# Editing a minibinder against ribonuclease P protein

The target is the ribonuclease P protein component from Propionibacteriaceae.

Target sequence: MHVRRPDTQNPPEATRVGFVVSKKVGNAVTRNRVKRRLRHIVATLEAPFPTDVVVRALPSAAVAGPELRDDVAGAWRRAFSKAA

Starting binder sequence: QSEIIIYDSASDSLLAGEDKLSKEQKKQLKELLKVKKKPDYDEEDEEKIIEKYNLYTPVQIGNIIIYVLPKQ

This is the structural model for those sequences.
Amino acid sequence: MHVRRPDTQNPPEATRVGFVVSKKVGNAVTRNRVKRRLRHIVATLEAPFPTDVVVRALPSAAVAGPELRDDVAGAWRRAFSKAA
Amino acid sequence: QSEIIIYDSASDSLLAGEDKLSKEQKKQLKELLKVKKKPDYDEEDEEKIIEKYNLYTPVQIGNIIIYVLPKQ
Repeated sequence: MHVRRPDTQNPPEATRVGFVVSKKVGNAVTRNRVKRRLRHIVATLEAPFPTDVVVRALPSAAVAGPELRDDVAGAWRRAFSKAA
Repeated sequence: QSEIIIYDSASDSLLAGEDKLSKEQKKQLKELLKVKKKPDYDEEDEEKIIEKYNLYTPVQIGNIIIYVLPKQ
């Protein structure tokens, strides 16, 4: 079946992670801080197979406390499990 | 397990891997994102789009939503 994207002859060798932080989260300083927290957390996680991942922060993520790490890790694991 | 490359886009778009998506996948992803931008966003609306298109498998915990492109 030939429904693959045009890049099927060059499949991803690594998992690529992009971040989406809504402008409703705050100003640029606040959004960059949220992205930096998310990048540090994601760097500690494992990707069981190469794919594309988007991590989106809803507005209240700007005031997230220590639960952020567990929330990201849990959502990451569950999302990869469902995508397998 | 795979290596992780963090794509640092200056935009707040879903552009990680966008050039690897088909036109249909891009359209379906944009529809999903329009639903999540609504002030009265409802998780049931997102689930219906995901079931219909099977494009990404979103998971939300707290204020974080993670979308993973299904394994090919």

Nothing here is measured: every structure and outcome is a computed prediction.

## The helices and neighbouring strands

Problem: The first variant carries A16L/G17R/G62A. Binder Ala16 and Gly17, in helix 1, graze target Asp52, with Gly17 also near target Arg16, while the binder's loop residue Gly62 brushes target Asp71. May I ask whether this is bad news for predicted binding?

Solution: Yes, very bad news. No reliable pose emerges, so contacts cannot explain it. The starting design remains the parent sequence, which changes only when a variant improves on it.

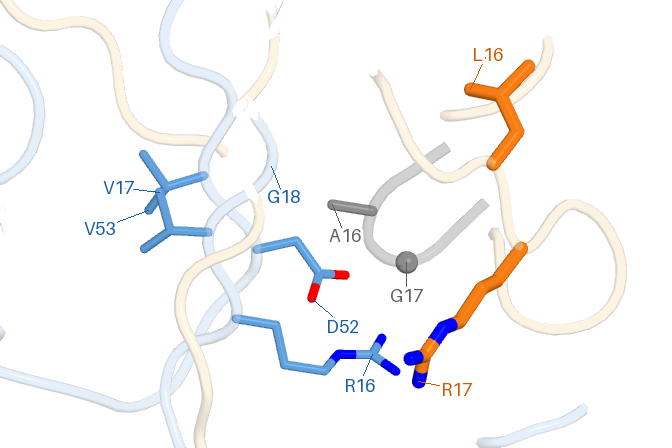
G17R and A16L laid onto the parent's pose near target Arg16 and Asp52, with old side chains gray, new ones orange and target residues blue. Only one of the repeated predictions is pictured each time, with dashes for its possible hydrogen bonds; the discussion ignores those that don't recur across predictions.

Problem: Binder Lys36 has no lasting target contact, while Val59, in strand 2, rests on target Ala75, Arg78 and Ala79. Is K36D/V59Y predicted to be a stronger binder?

Solution: No, a far weaker one, with no dependable placement. Tyrosine may be too large to lie against that target helix, though neither edit is tested alone.

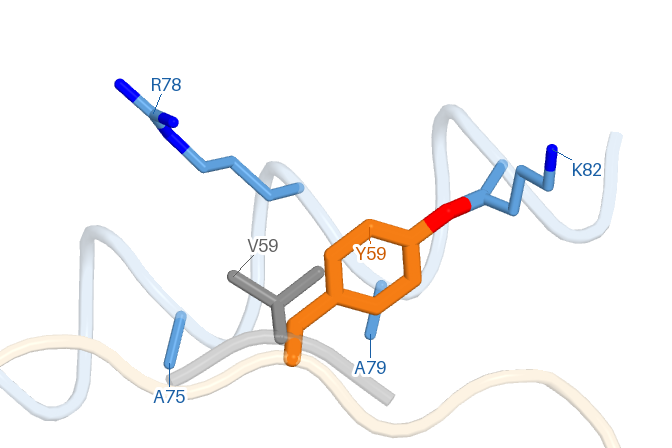
V59Y beside target Ala75, Arg78, Ala79 and Lys82.

Problem: In binder strand 3, Ile66 nestles among target Val55, Val72, Ala75, Trp76 and Ala79. Binder Tyr67 pairs backbones with target Val54 and leans on target Arg56. Up, down or flat: where does I66L/Y67V send predicted binding?

Solution: Sharply down, and the pose becomes uncertain. Reshaping a buried side chain while removing the neighbouring ring may spoil the fit on both faces of the strand.

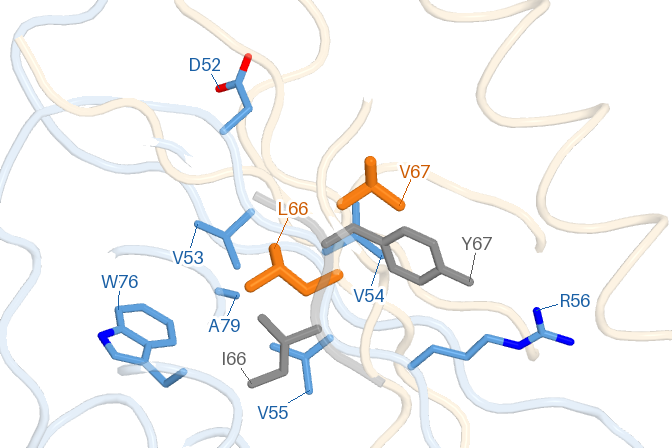
I66L and Y67V laid onto the parent's pose near target Val54, Arg56 and Trp76.

Problem: Binder Leu21, in a loop, and Lys37, in helix 2, have no consistent contact with the target. How would you characterise the predicted effect of L21D/K37Y?

Solution: Neutral: binding is about the same. Neither replacement engages the target, which probably explains the tolerance.

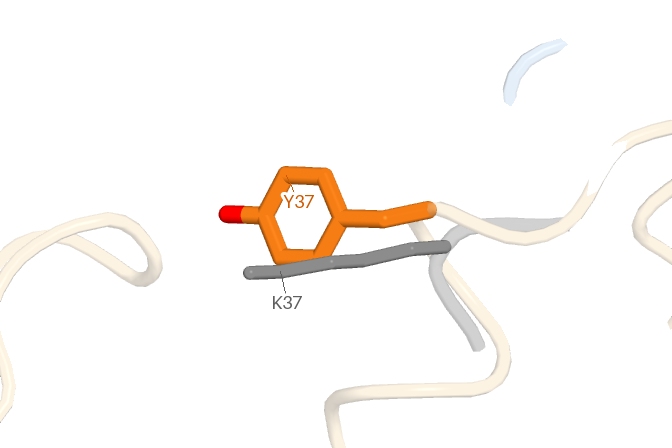
K37Y, with the old binder laid onto the new pose and no target residue close enough to draw.

## The turn and the strands around it

Problem: Binder Gly62, in the turn between strands 2 and 3, only brushes target Asp71. Binder Ile65 pairs backbones with target Arg56 and lies against it and target Leu58. Is G62N/I65Y bad news for predicted binding?

Solution: Yes, it is. Binder Asn62 gains a hydrogen bond to target Asp71 and Tyr65 keeps the old partners, so the contacts do not explain the decline.

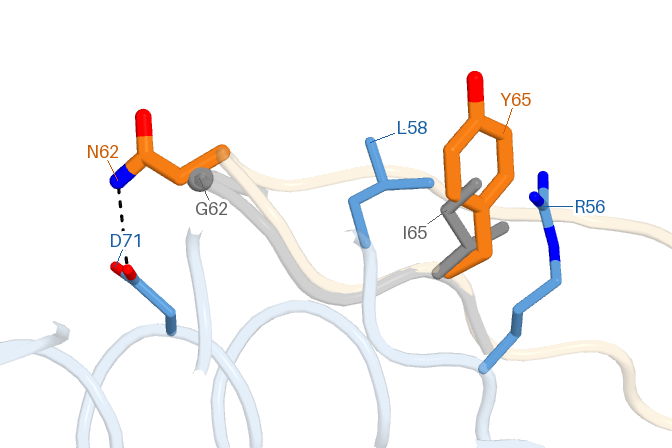
I65Y and G62N with target Arg56, Leu58 and Asp71.

Problem: Binder Gln1 touches target Glu46, binder Ser9 has no regular partner, and binder Tyr67 covers target Val54 and Arg56. Should we expect Q1E/S9A/Y67F to bind more strongly?

Solution: No, it is predicted to be much weaker, and cannot be placed reliably. The missing hydroxyl, a new negative charge beside target Glu46 or an altered loop could each contribute.

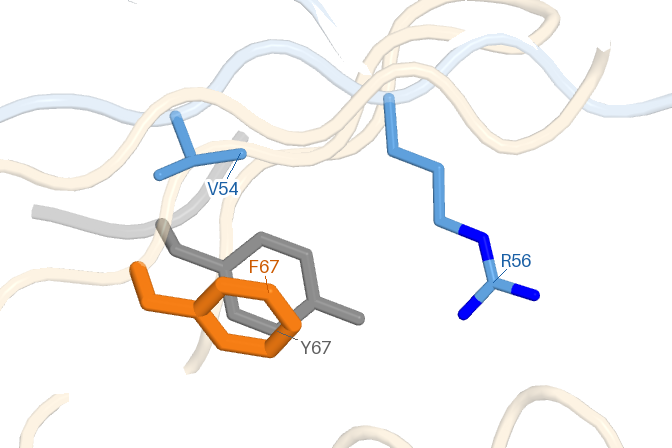
Y67F laid onto the parent's pose beside target Val54 and Arg56.

Problem: Binder Ile65 lies on target Arg56 and Leu58, and the backbone of binder Leu69 bonds to target Thr51 and Asp52. Is computed binding up, down or flat with I65L/L69V?

Solution: Far down, with no trustworthy pose. Both edits stay hydrophobic, suggesting that size or branching matters at one or both sites.

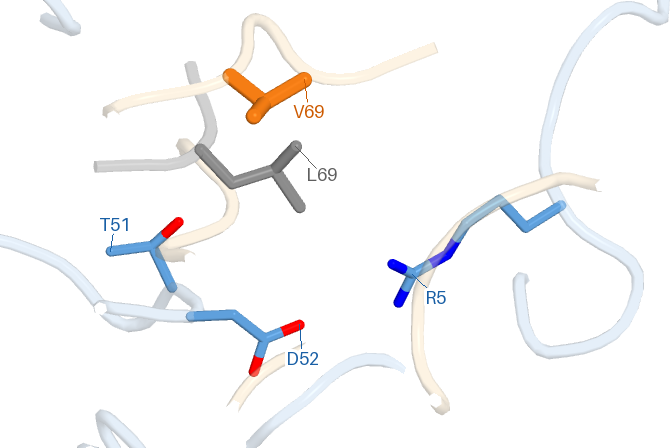
L69V laid onto the parent's pose near target Arg5, Thr51 and Asp52.

Problem: Binder Ile61 sits against target Asp71, Gly74 and Ala75. Binder Lys71 touches target Phe49 and Ala84 and pairs backbones with target Ala83. What is the predicted effect of I61Q/K71P?

Solution: Neutral: binding is essentially unaltered. Binder Gln61 keeps the packing and adds hydrogen bonds to target Arg78 and the backbone of Asp70 and Ala75, while binder Pro71 retains only target Phe49. Gains and losses may cancel, and the variant is not carried forward.

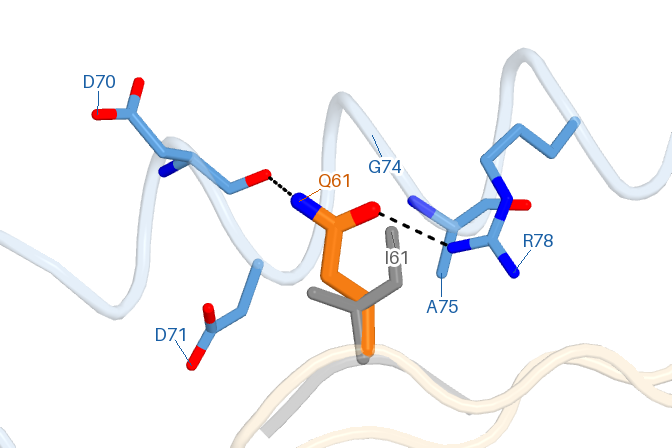
I61Q with target Asp70, Asp71, Ala75 and Arg78.

Problem: Binder Ser2 hydrogen-bonds to target Thr15 and Ala47, binder Asn63 touches target Ser60 and Ala61, and binder Ile64 meets target Ala57, Leu68 and Val72. Would you say S2P/N63F/I64V is bad news for modelled binding?

Solution: Yes, bad news, and the pose shifts. Binder Phe63 reaches more of the target, but Pro2 loses the hydrogen bonds and Val64 keeps only target Val72. These losses plausibly outweigh the ring's added packing.

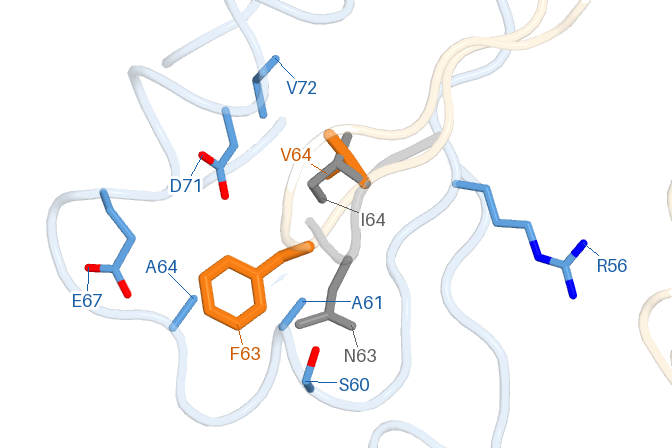
N63F and I64V near target Ser60, Ala64, Glu67 and Val72.

Problem: Binder Glu3 pairs backbones with target Thr15, and binder Ile61 covers the target helix around Gly74. Is E3H/I61V a stronger binder in the prediction?

Solution: No, it is far weaker and finds no convincing pose. Valine may cover that helix less well, but its effect cannot be separated from the histidine's.

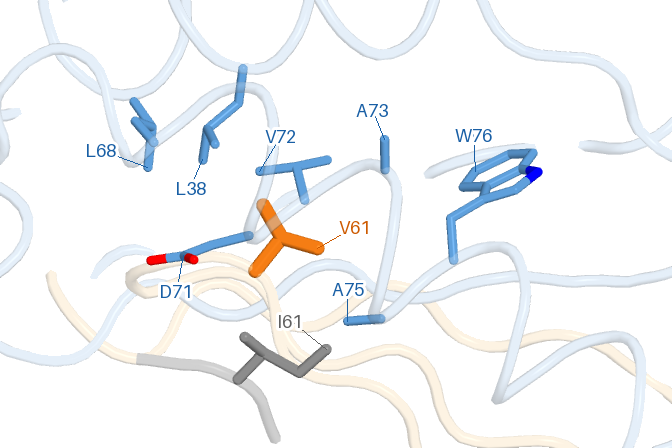
I61V laid onto the parent's pose near target Asp71, Val72 and Ala75.

## Strand 3 and the interface rim

Problem: Binder Ile66 sits between the target's Val55 strand and Trp76 helix, while binder Lys71 meets target Phe49, Ala83 and Ala84. Up, down or flat: how does I66V/K71P affect predicted binding?

Solution: Up, and this variant becomes the parent sequence. Binder Val66 gives up target Val55 and Val72, and binder Pro71 keeps target Phe49 and Ala84. Binder Thr57 and Pro70 now reach target Ala83, and binder Tyr67 hydrogen-bonds to target Arg56. The strand and tail may settle better together, but neither edit earns the credit alone.

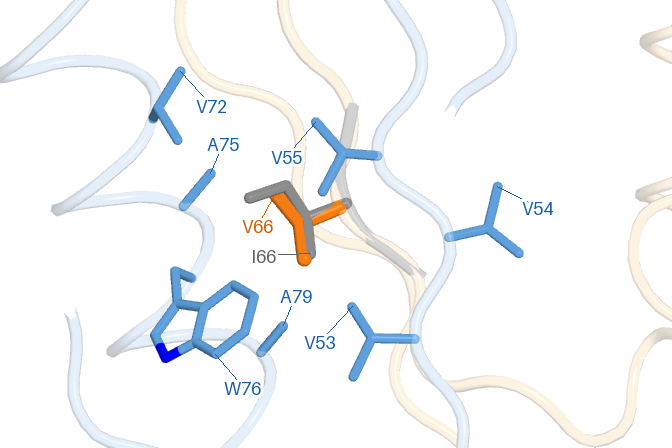
I66V among target Val55, Val72, Ala75, Trp76 and Ala79.

Problem: Binder Glu3 bonds to the backbone of target Thr15, and binder Tyr67 holds target Val54 and Arg56. How would you describe the effect of E3L/Y67D on computed binding?

Solution: Very unfavourable, leaving no reliable pose. Aspartate might seem a natural partner for arginine, but it probably cannot replace the ring's broad surface. The leucine may also contribute.

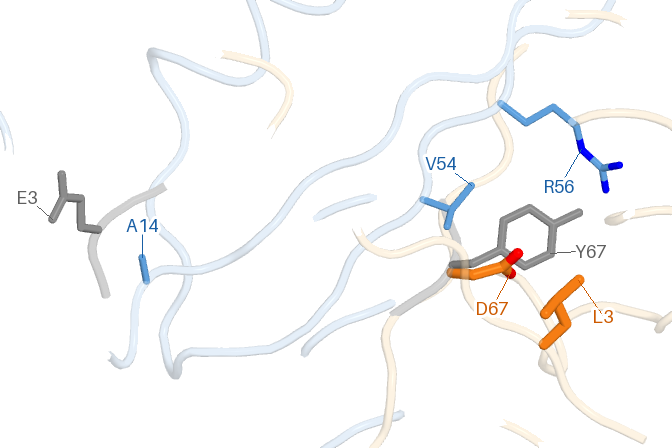
Y67D and E3L with target Ala14, Val54 and Arg56.

Problem: Binder Leu32, in helix 2, has no lasting target contact, and binder Glu46, in helix 3, skims target Val20. May I ask whether L32G/E46Q is bad news for predicted binding?

Solution: No, neither good nor bad. Binder Gly32 stays clear and Gln46 only skims target Val20 through Lys23. Elsewhere, added packing may offset a lost backbone bond between binder Tyr7 and target Val17.

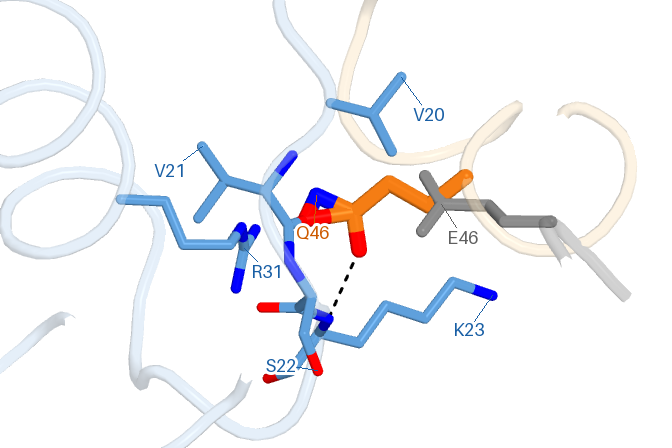
E46Q near target Val20, Val21, Ser22 and Lys23.

Problem: Binder Asn63 touches target Ser60 and Ala61, and binder Val68 fits among target Val53, Ala79, Phe80 and Ala83. Is N63L/V68L expected to be a stronger binder?

Solution: No, a weaker one. Binder Leu63 loses target Ala61 but gains a backbone bond to target Asp71, and binder Leu68 trades target Ala83 for Thr51. The pose shifts, and binder Ser2 loses bonds to target Thr15 and Ala47. Extra bulk may push the binder out of position.

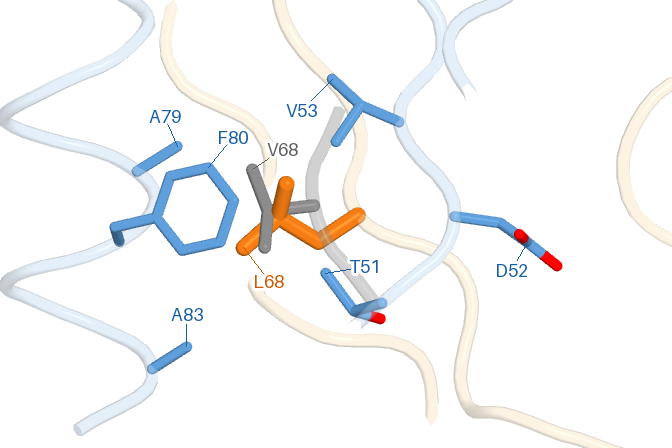
V68L among target Thr51, Val53, Phe80 and Ala83.

## Helix 3 and the strand edges

Problem: Binder Glu43 touches target Ser22 and Pro59, while binder Ile65 lies on target Arg56 and Leu58. Does E43T/I65M leave predicted binding up, down or flat?

Solution: Steeply down. Binder Met65 keeps the same partners, but Thr43 disengages and binder Tyr7 loses its backbone bond to target Val17. Losing either the glutamate's reach or the strand-favouring isoleucine could be responsible.

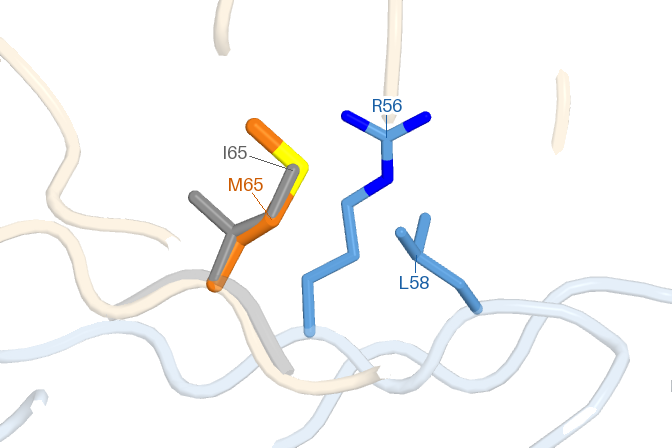
I65M beside target Arg56 and Leu58.

Problem: Binder Glu3 and Asn63 pair backbones with target Thr15 and Leu58, respectively, and binder Ile61 covers target Asp71, Gly74 and Ala75. How would you characterise the modelled effect of E3P/I61N/N63L?

Solution: Unfavourable: binding suffers. Both backbone pairings survive, binder Asn61 hydrogen-bonds to target Asp71 and Arg78, and binder Leu63 spreads onto target Leu68. However, binder Ile64 loses target Ala57 and Leu68, so the new contacts may displace more useful ones.

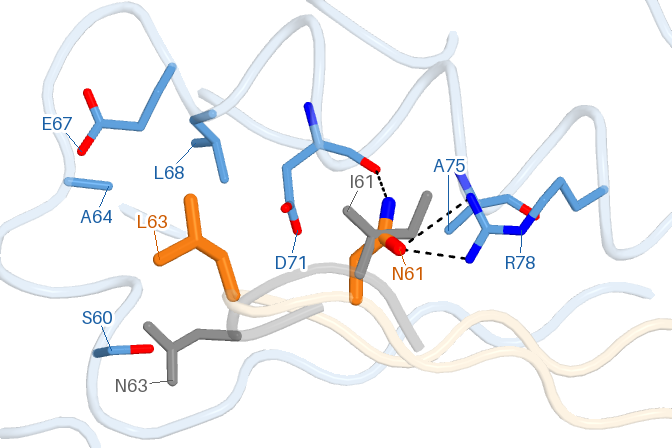
N63L and I61N near target Ser60, Leu68, Asp71 and Arg78.

Problem: Binder Glu3 pairs backbones with target Thr15. Binder Ile5, in strand 1, pairs with target Thr15 and Val17 and touches target Ala14, while binder Val66 meets target Ala75, Trp76 and Ala79. Is E3K/I5E/V66I bad news for predicted binding?

Solution: No, very good news, and this becomes the parent sequence. The backbone pairings persist, binder Glu5 forms a salt bridge with target Arg16, and binder Ile66 regains target Val55 and Val72. Binder Asp8 and Ala10 add backbone bonds to target Lys35 and Phe19, although binder Tyr67 loses its hydrogen bond to target Arg56. Better charge matching is a plausible reason, but no edit is isolated.

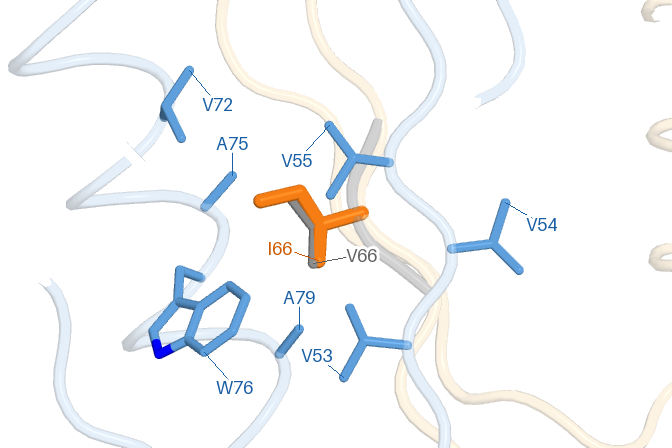
V66I among target Val55, Val72, Ala75 and Trp76.

Problem: Binder Asp8 forms a salt bridge with target Lys35, binder Leu69 bonds to target Thr51 and Asp52, and binder Pro71 touches target Phe49 and Ala84. Is D8W/L69W/P71T predicted to bind more strongly?

Solution: No, far more weakly. Binder Trp69 adds contact with target Arg5, but binder Trp8 loses target Lys35 and binder Thr71 loses target Ala84. The bridge from binder Glu5 to target Arg16 also disappears. Aromatic bulk probably cannot repay the lost charge pairing.

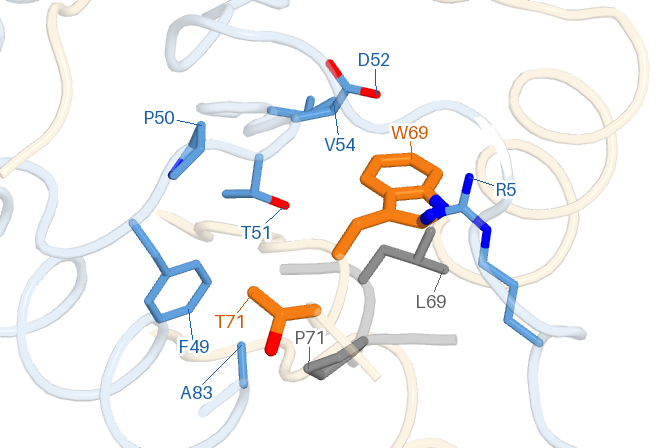
L69W and P71T near target Arg5, Phe49, Thr51 and Asp52.

Problem: Binder Leu14 touches target Asp52, binder Glu47 rests on target Val20 and forms a salt bridge with target Arg56, and binder Tyr67 covers target Val54 and Arg56. Up, down or flat: what does L14H/E47I/Y67I do to computed binding?

Solution: Down, by a wide margin, with a shifted pose. Binder His14 merely grazes target Phe19, while binder Ile47 disengages and Ile67 keeps only its backbone bond. Depriving target Arg56 of both its acidic and its aromatic partner is a likely contributor.

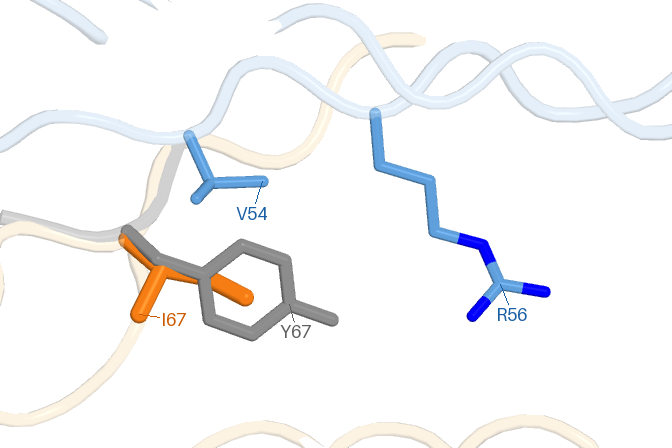
Y67I beside target Val54 and Arg56.

## The whole interface

The best design differs from the start by E3K/I5E/K71P, with position 66 restored to isoleucine. It is predicted to bind far better, through a confidently modelled interface.

Final binder sequence: QSKIEIYDSASDSLLAGEDKLSKEQKKQLKELLKVKKKPDYDEEDEEKIIEKYNLYTPVQIGNIIIYVLPPQ

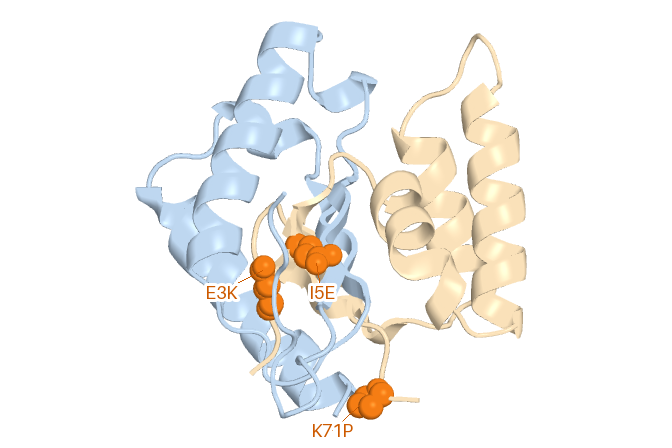
The final complex, with the target pale blue, the binder pale orange and side chains that differ from the start as orange spheres.

What does this target want from a binder? The predictions favour backbone pairing along two edges: binder strand 1 with target Thr15 and Val17, and binder strand 3 and its flanks with target Asp52 through Leu58. Branched hydrophobic side chains supply the packing, notably binder Ile4, Ile6, Val59, Ile61, Ile64, Ile66 and Val68. Glutamine at 61 and valine at 66 are each tolerated alongside K71P.

Around that core, the predictions favour acids facing the target's basic residues: binder Glu5 with target Arg16, binder Asp8 and Glu43 with target Lys35, binder Glu44 with target Lys24, and binder Glu47 with target Arg56.

They argue against trading those charges for hydrophobic bulk, enlarging binder Val59 or Val68, or replacing binder Gly62, Asn63, Ile65 and especially Tyr67. Because every variant combines edits, these preferences remain inferences, but extra contacts alone repeatedly fail to improve predicted binding.